Researcher: The target is Cupin 2 conserved barrel domain-containing protein, from Alphaproteobacteria.

Target sequence: MTEVHTFRFEDDGETPNNPRLPLIVYRATFALEREKDPAVPFERAFAAHGWGDGWRNGIYPFLHFHTGTHEVLGIARGRATVEFGGAKGRRLGVEAGDVVVLPAGTGHRRIEASGDLLVVGAYPLNGSLDQKRPGEIEHAKALDNVAKVPLPEMDPVHGKSGPLMELWK

Starting minibinder sequence: MLTPIEELEQKIADGEVRDAYDLQFFIKKRFAKNGVSVYFEKDGKNWTFSLIPNQELSEEARELAEEVNDKFNEMLSV

The two are predicted to dock like this:
Amino acid sequence: MTEVHTFRFEDDGETPNNPRLPLIVYRATFALEREKDPAVPFERAFAAHGWGDGWRNGIYPFLHFHTGTHEVLGIARGRATVEFGGAKGRRLGVEAGDVVVLPAGTGHRRIEASGDLLVVGAYPLNGSLDQKRPGEIEHAKALDNVAKVPLPEMDPVHGKSGPLMELWK
Amino acid sequence: MLTPIEELEQKIADGEVRDAYDLQFFIKKRFAKNGVSVYFEKDGKNWTFSLIPNQELSEEARELAEEVNDKFNEMLSV
Repeated sequence: MTEVHTFRFEDDGETPNNPRLPLIVYRATFALEREKDPAVPFERAFAAHGWGDGWRNGIYPFLHFHTGTHEVLGIARGRATVEFGGAKGRRLGVEAGDVVVLPAGTGHRRIEASGDLLVVGAYPLNGSLDQKRPGEIEHAKALDNVAKVPLPEMDPVHGKSGPLMELWK
Repeated sequence: MLTPIEELEQKIADGEVRDAYDLQFFIKKRFAKNGVSVYFEKDGKNWTFSLIPNQELSEEARELAEEVNDKFNEMLSV
């Protein structure tokens, strides 16, 4: 049974976060034991559901956010502790099989990770990809940009009827 | 039209690319497209990248990655 968890992060004056939309965590989303390449199930699901411009990397160790788009992270291998929501946010453990869906504006940075961490990232194709660190954009402008990001057409994991479609309104 | 290296040089001069993480974002934004992902792999202090097809990959994307791979990977070294 896939667990779904939500977290809300308020604007803290440096990190806009998203006062409207919750961050979503899906635990244990894919059966990875049969995959030679554990990133493939995430890439396939994200692309099929309109989340593109994909990448494989870790998670950056500095606080950053995207004011023009939402983001999905799939944990294909290893584990990490990630701070979501800026300095006043939450530190969450993530591990292979987890998916985190970040609404636009959500601050994030890696606190620690296993040496083998592999993350698949993607963005809704209806957004505008940017990357900001605190102070790189005037804060009122960041809030305005975040508020204008369109909702995705589909849940990156579950498609047109997934939990995101009920949670993001 | 600027080559990927010329574009990067402009962004460095403009102060948009300041460190290895800005470079990774430039690579991601420049090369990741629907049907193609970028992969960053770390070996000690050094990074490499590869283009990875999610679906059918255009020949143009493959050729471009091969032509610039050594330069970008050298720049990703810490």

Modeller: All the structures and binding effects discussed here are computed predictions rather than measurements.

Researcher: What does p.Lys28Glu do in the binder's second helix?

Modeller: Predicted affinity is far lower than for the starting design, which remains the parent. Binder Lys28 rests against target Trp55, whereas the glutamate variant has no reliable bound structure. A shorter, negatively charged side chain may be a poor partner for that aromatic ring.

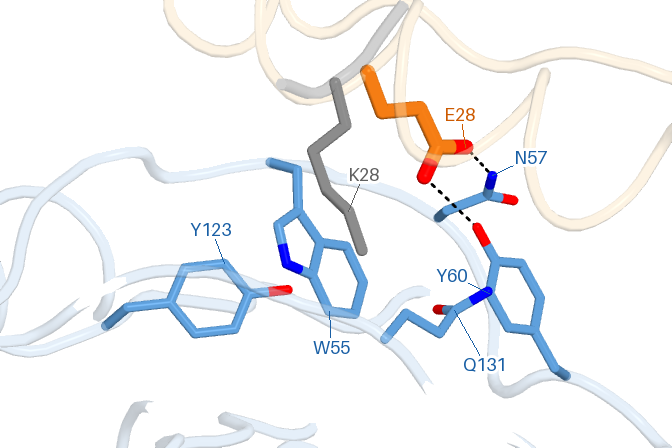
The p.Lys28Glu site, with the old side chain in gray, the new one in orange and target residues, including Trp55, in blue. The close-ups each come from a single predicted structure, whose polar contacts are dashed; the text goes by what most predictions agree on, which may be fewer bonds.

Researcher: And p.Lys29Arg/p.Phe40Gln, in the second helix and first strand?

Modeller: The pair scores far below the parent. Binder Lys29 hydrogen-bonds to the backbone of target Leu129, while binder Phe40 pairs backbones with target Arg56 and lies against Asn57. The variant cannot be placed with confidence, and neither substitution can be blamed individually.

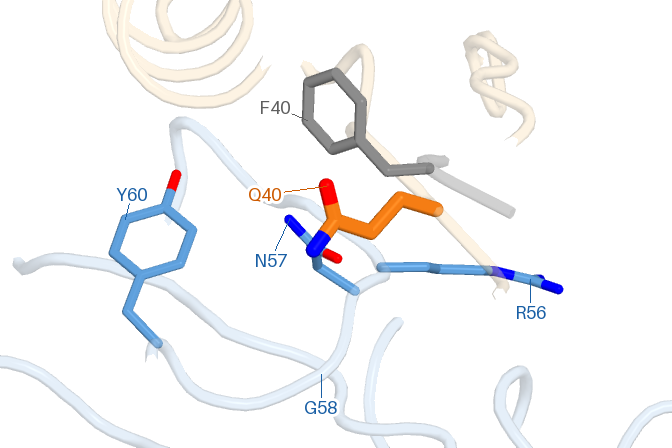
The p.Phe40Gln substitution, overlaid on the parent's pose, with target Arg56, Asn57, Gly58 and Tyr60.

Researcher: How does p.Leu8Ile fare in the first helix?

Modeller: It is predicted to be deleterious and is not kept. Binder Leu8 makes no consistent contact with the target, and the variant's binding mode is uncertain, so the contacts offer no explanation.

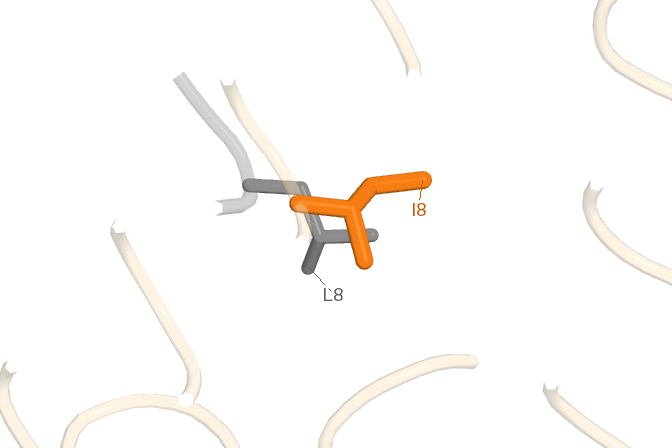
The p.Leu8Ile site, with no target residue near enough to show.

Researcher: What about p.Lys28Leu?

Modeller: Predicted affinity is higher, and this becomes the parent. Binder Leu28 keeps the contact with target Trp55 and also reaches Leu129, although binder Gln24 stops leaning on target Tyr60. Leucine plausibly suits these two hydrophobic neighbours better than either charged residue, lysine or glutamate, because burying a charge means giving up favorable interactions with water.

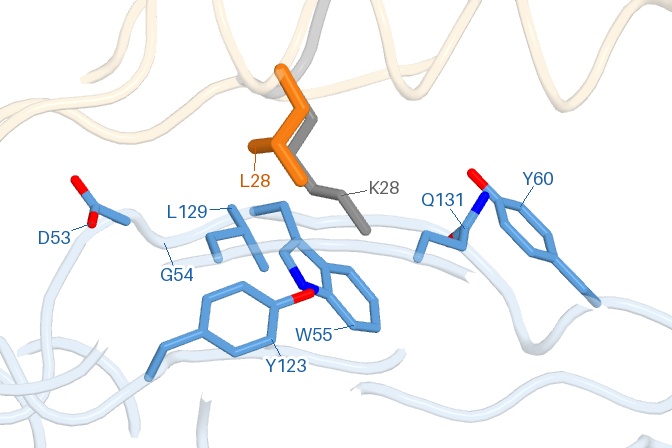
The p.Lys28Leu site among target residues including Trp55, Tyr60 and Leu129.

Researcher: Further along that helix, what comes of p.Ala32Lys?

Modeller: By the model, it is much less likely to bind than the parent. Binder Ala32 sits against target Asp53, so lysine might seem to offer a useful opposite charge, yet no dependable complex emerges. The site may accommodate a small side chain more easily than a long, flexible one.

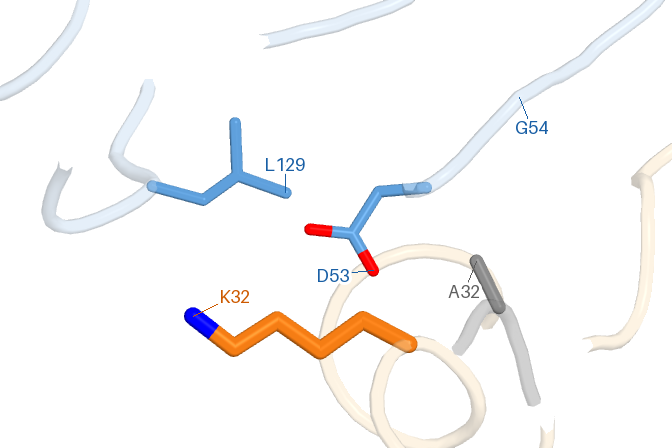
The p.Ala32Lys site with target Asp53, Gly54 and Leu129.

Researcher: How does the round with p.Phe40Tyr turn out?

Modeller: It scores far below the parent. Tyrosine could in principle keep binder Phe40's backbone bond to target Arg56 and its contact with Asn57, but the variant has no convincing placement. The only addition is a hydroxyl, which suggests little tolerance for extra length or polarity at the ring's tip.

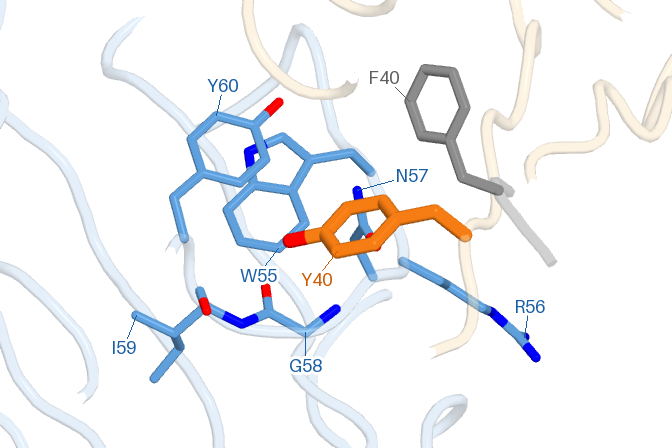
The p.Phe40Tyr substitution, overlaid on the parent's pose, beside target Trp55 through Tyr60.

Researcher: What happens with p.Phe25Thr, in the second helix?

Modeller: It is expected to reduce affinity sharply. Binder Phe25 lies across target Leu129, Asp130 and Gln131, and with threonine the model cannot settle on a bound arrangement. A small, polar side chain probably cannot cover the same surface.

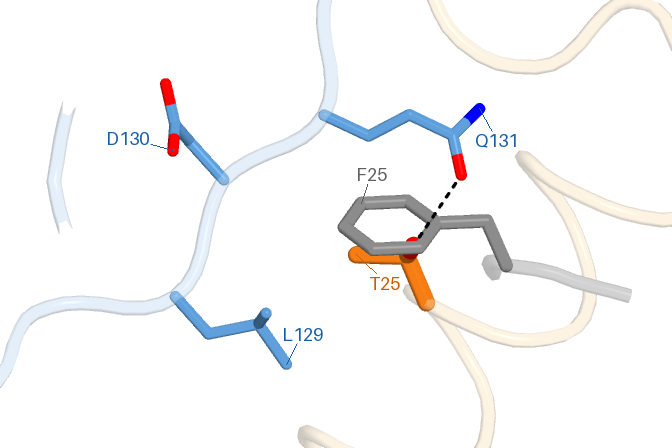
The p.Phe25Thr site with target Leu129, Asp130 and Gln131.

Researcher: And p.Tyr21Ile, one helical turn earlier?

Modeller: Predicted affinity is far lower. Binder Tyr21 nestles against target Tyr60, Pro61 and Phe62, while the variant's position on the target is unresolved. Aromatic rings pack well with proline and with each other, so this patch may need a flat ring more than hydrophobicity alone.

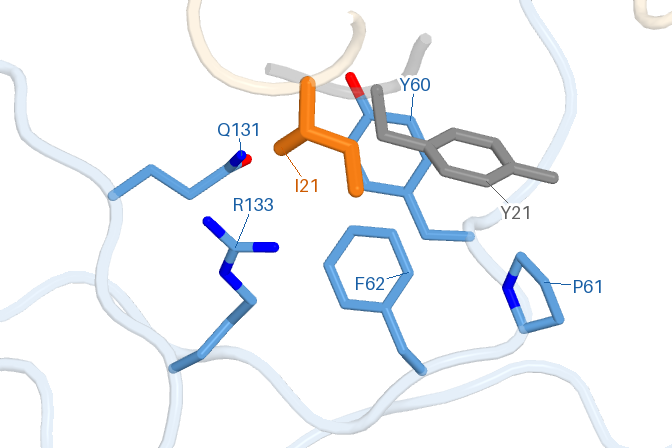
The p.Tyr21Ile site with target residues including Tyr60, Pro61 and Phe62.

Researcher: What does p.Asp19Pro do in the loop before that helix?

Modeller: It is predicted to be strongly deleterious, leaving no trustworthy complex. Binder Asp19 forms a salt bridge with target Arg133. Proline removes the charge and restricts the backbone, and either effect could contribute.

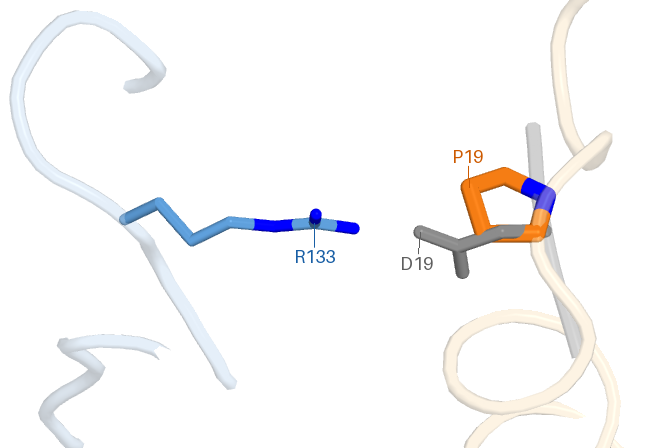
The p.Asp19Pro site with target Arg133.

Researcher: How does p.Ala32Arg compare with the parent?

Modeller: It scores below the parent, so alanine stays. Binder Arg32 keeps the contact with target Asp53, adds a salt bridge to it and reaches Leu129, but binder Ile52 loses touch with target Arg56. The penalty is milder than with lysine, yet both results suggest that a long, positive side chain costs more here than it returns.

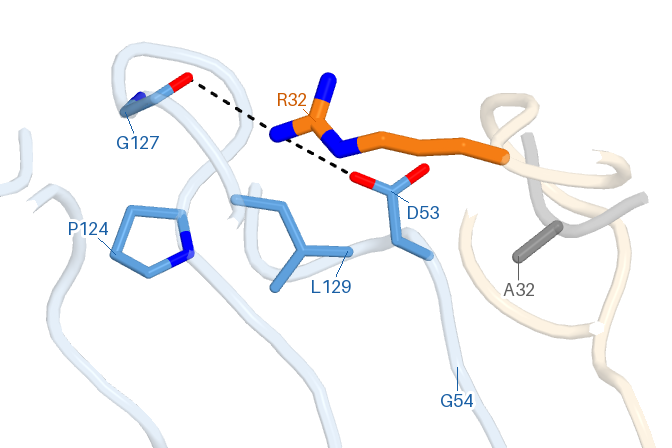
The p.Ala32Arg site with target residues including Asp53 and Leu129.

Researcher: What about p.Leu8Ile/p.Val36Ile?

Modeller: Predicted affinity is far higher, and both substitutions join Leu28 in the parent. Binder position 8 still has no lasting target contact, and loop position 36 only grazes target Gly54 before and after, so the contacts do not explain the gain. Since p.Leu8Ile alone scores below the starting design, Ile36 or the combination may matter, perhaps through packing within the binder. However, the parent differs between those rounds, and no variant isolates Ile36.

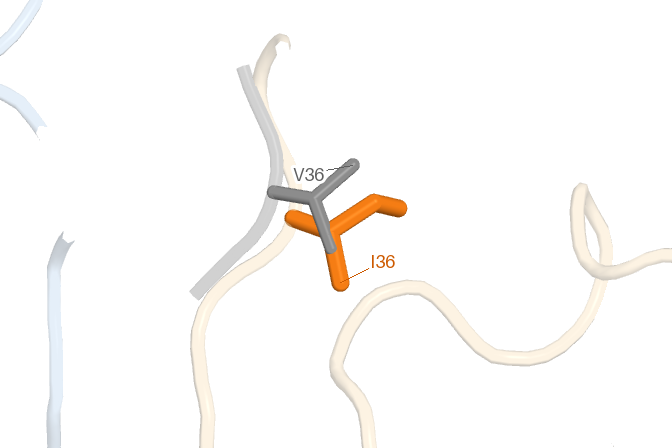
The p.Val36Ile site, with no target residue near enough to show.

Researcher: Where does p.Ala32Lys/p.Tyr39Leu land?

Modeller: It scores far below the new parent, with no well-defined binding mode. In the parent, binder Ala32 meets target Asp53, and binder Tyr39, on the first strand, lies against target Arg56 and Leu118. Losing the ring may hurt, but p.Ala32Lys alone is already predicted to be strongly deleterious, so the leucine's share is unknown.

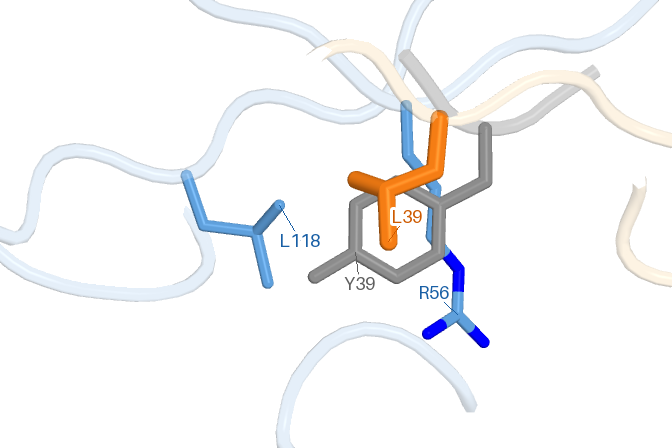
The p.Tyr39Leu site with target Arg56 and Leu118.

Researcher: What is the effect of p.Ile52Val, in a binder loop?

Modeller: It is expected to enhance affinity and is carried forward. Binder Val52 touches target Arg56 as isoleucine does, and binder Pro53 now meets that arginine too. Trimming one carbon may let the loop settle closer.

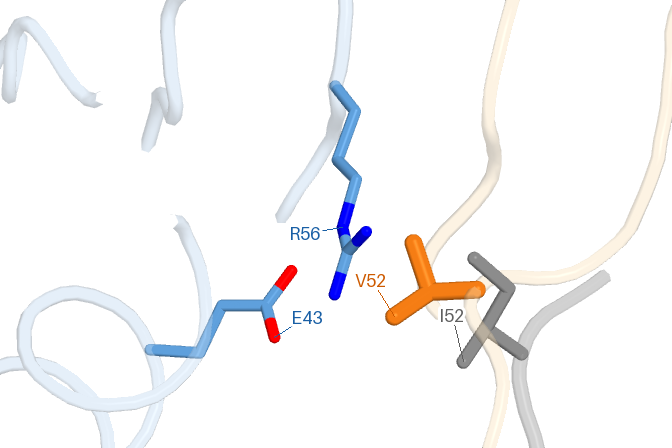
The p.Ile52Val site with target Glu43 and Arg56.

Researcher: And p.Trp47Tyr, on the second strand?

Modeller: By the model, that variant is much less likely to bind. Binder Trp47 only brushes target Asn57, yet with tyrosine no reliable complex is predicted. So slight a contact hardly explains the loss; the larger ring may instead support the binder's own fold.

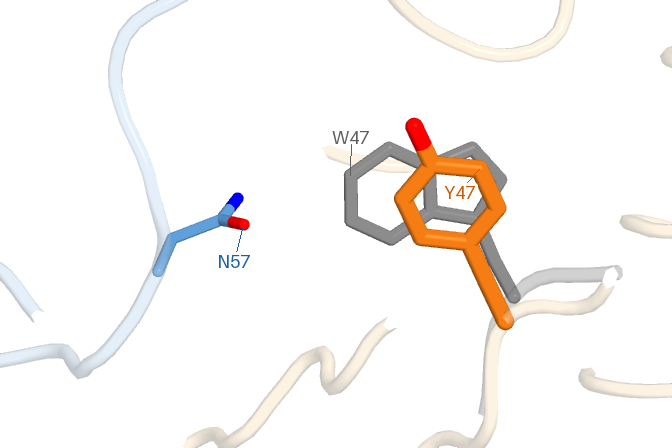
The p.Trp47Tyr site with target Asn57.

Researcher: How does p.Phe25Asn fare?

Modeller: Predicted affinity is far lower than the parent's, and the bound geometry is uncertain. Like threonine, asparagine removes the ring that covers target Leu129, Asp130 and Gln131. Both results point to a need for a broad, nonpolar surface here.

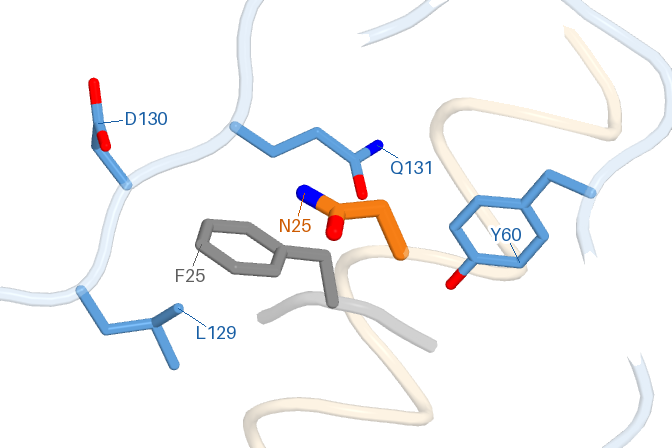
The p.Phe25Asn site with target Tyr60, Leu129, Asp130 and Gln131.

Researcher: Which design is best overall?

Modeller: The one carrying p.Leu8Ile/p.Lys28Leu/p.Val36Ile/p.Ile52Val. It scores far above the starting design, and its interface is predicted with confidence.

Final sequence: MLTPIEEIEQKIADGEVRDAYDLQFFILKRFAKNGISVYFEKDGKNWTFSLVPNQELSEEARELAEEVNDKFNEMLSV

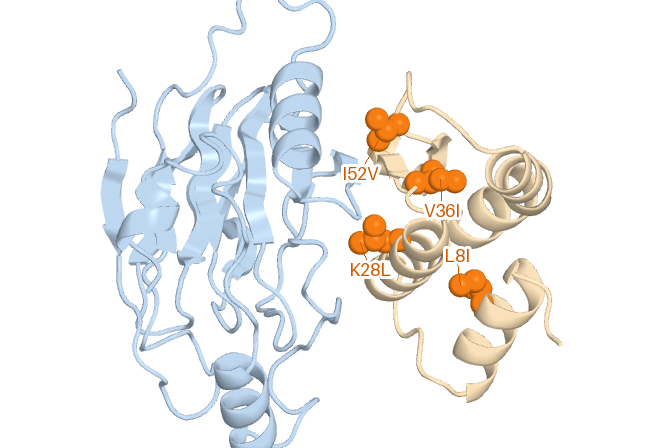
The whole final complex, with the target in pale blue, the binder in pale orange and side chains that differ from the start as orange spheres.

Researcher: What does this target want from a binder?

Modeller: The predictions favor a paired strand alongside a helix bearing aromatic side chains. On the strand, binder Val38 makes backbone hydrogen bonds with target Gly54 and Arg56, and binder Phe40 with target Arg56. That arginine also contacts binder Tyr39, Val52 and Pro53, with valine preferred over isoleucine at 52.

On the helix, they favor aromatic rings at binder 21, against target Tyr60 to Phe62, and at binder 25, against target Leu129 to Gln131. Binder 28 does best as a hydrophobic leucine meeting target Trp55 and Leu129, and binder 32 as a small alanine. Complementary charges complete the interface: binder Asp19 and Asp22 pair with target Arg133, and binder Arg18 with target Glu136.

In the binder, the predictions argue against charge at 28, long basic residues at 32, small polar residues at 25, isoleucine at 21, proline at 19 and tyrosine at 40. They also favor keeping Trp47 and the Ile8/Ile36 pair, even though these make little or no contact with the target.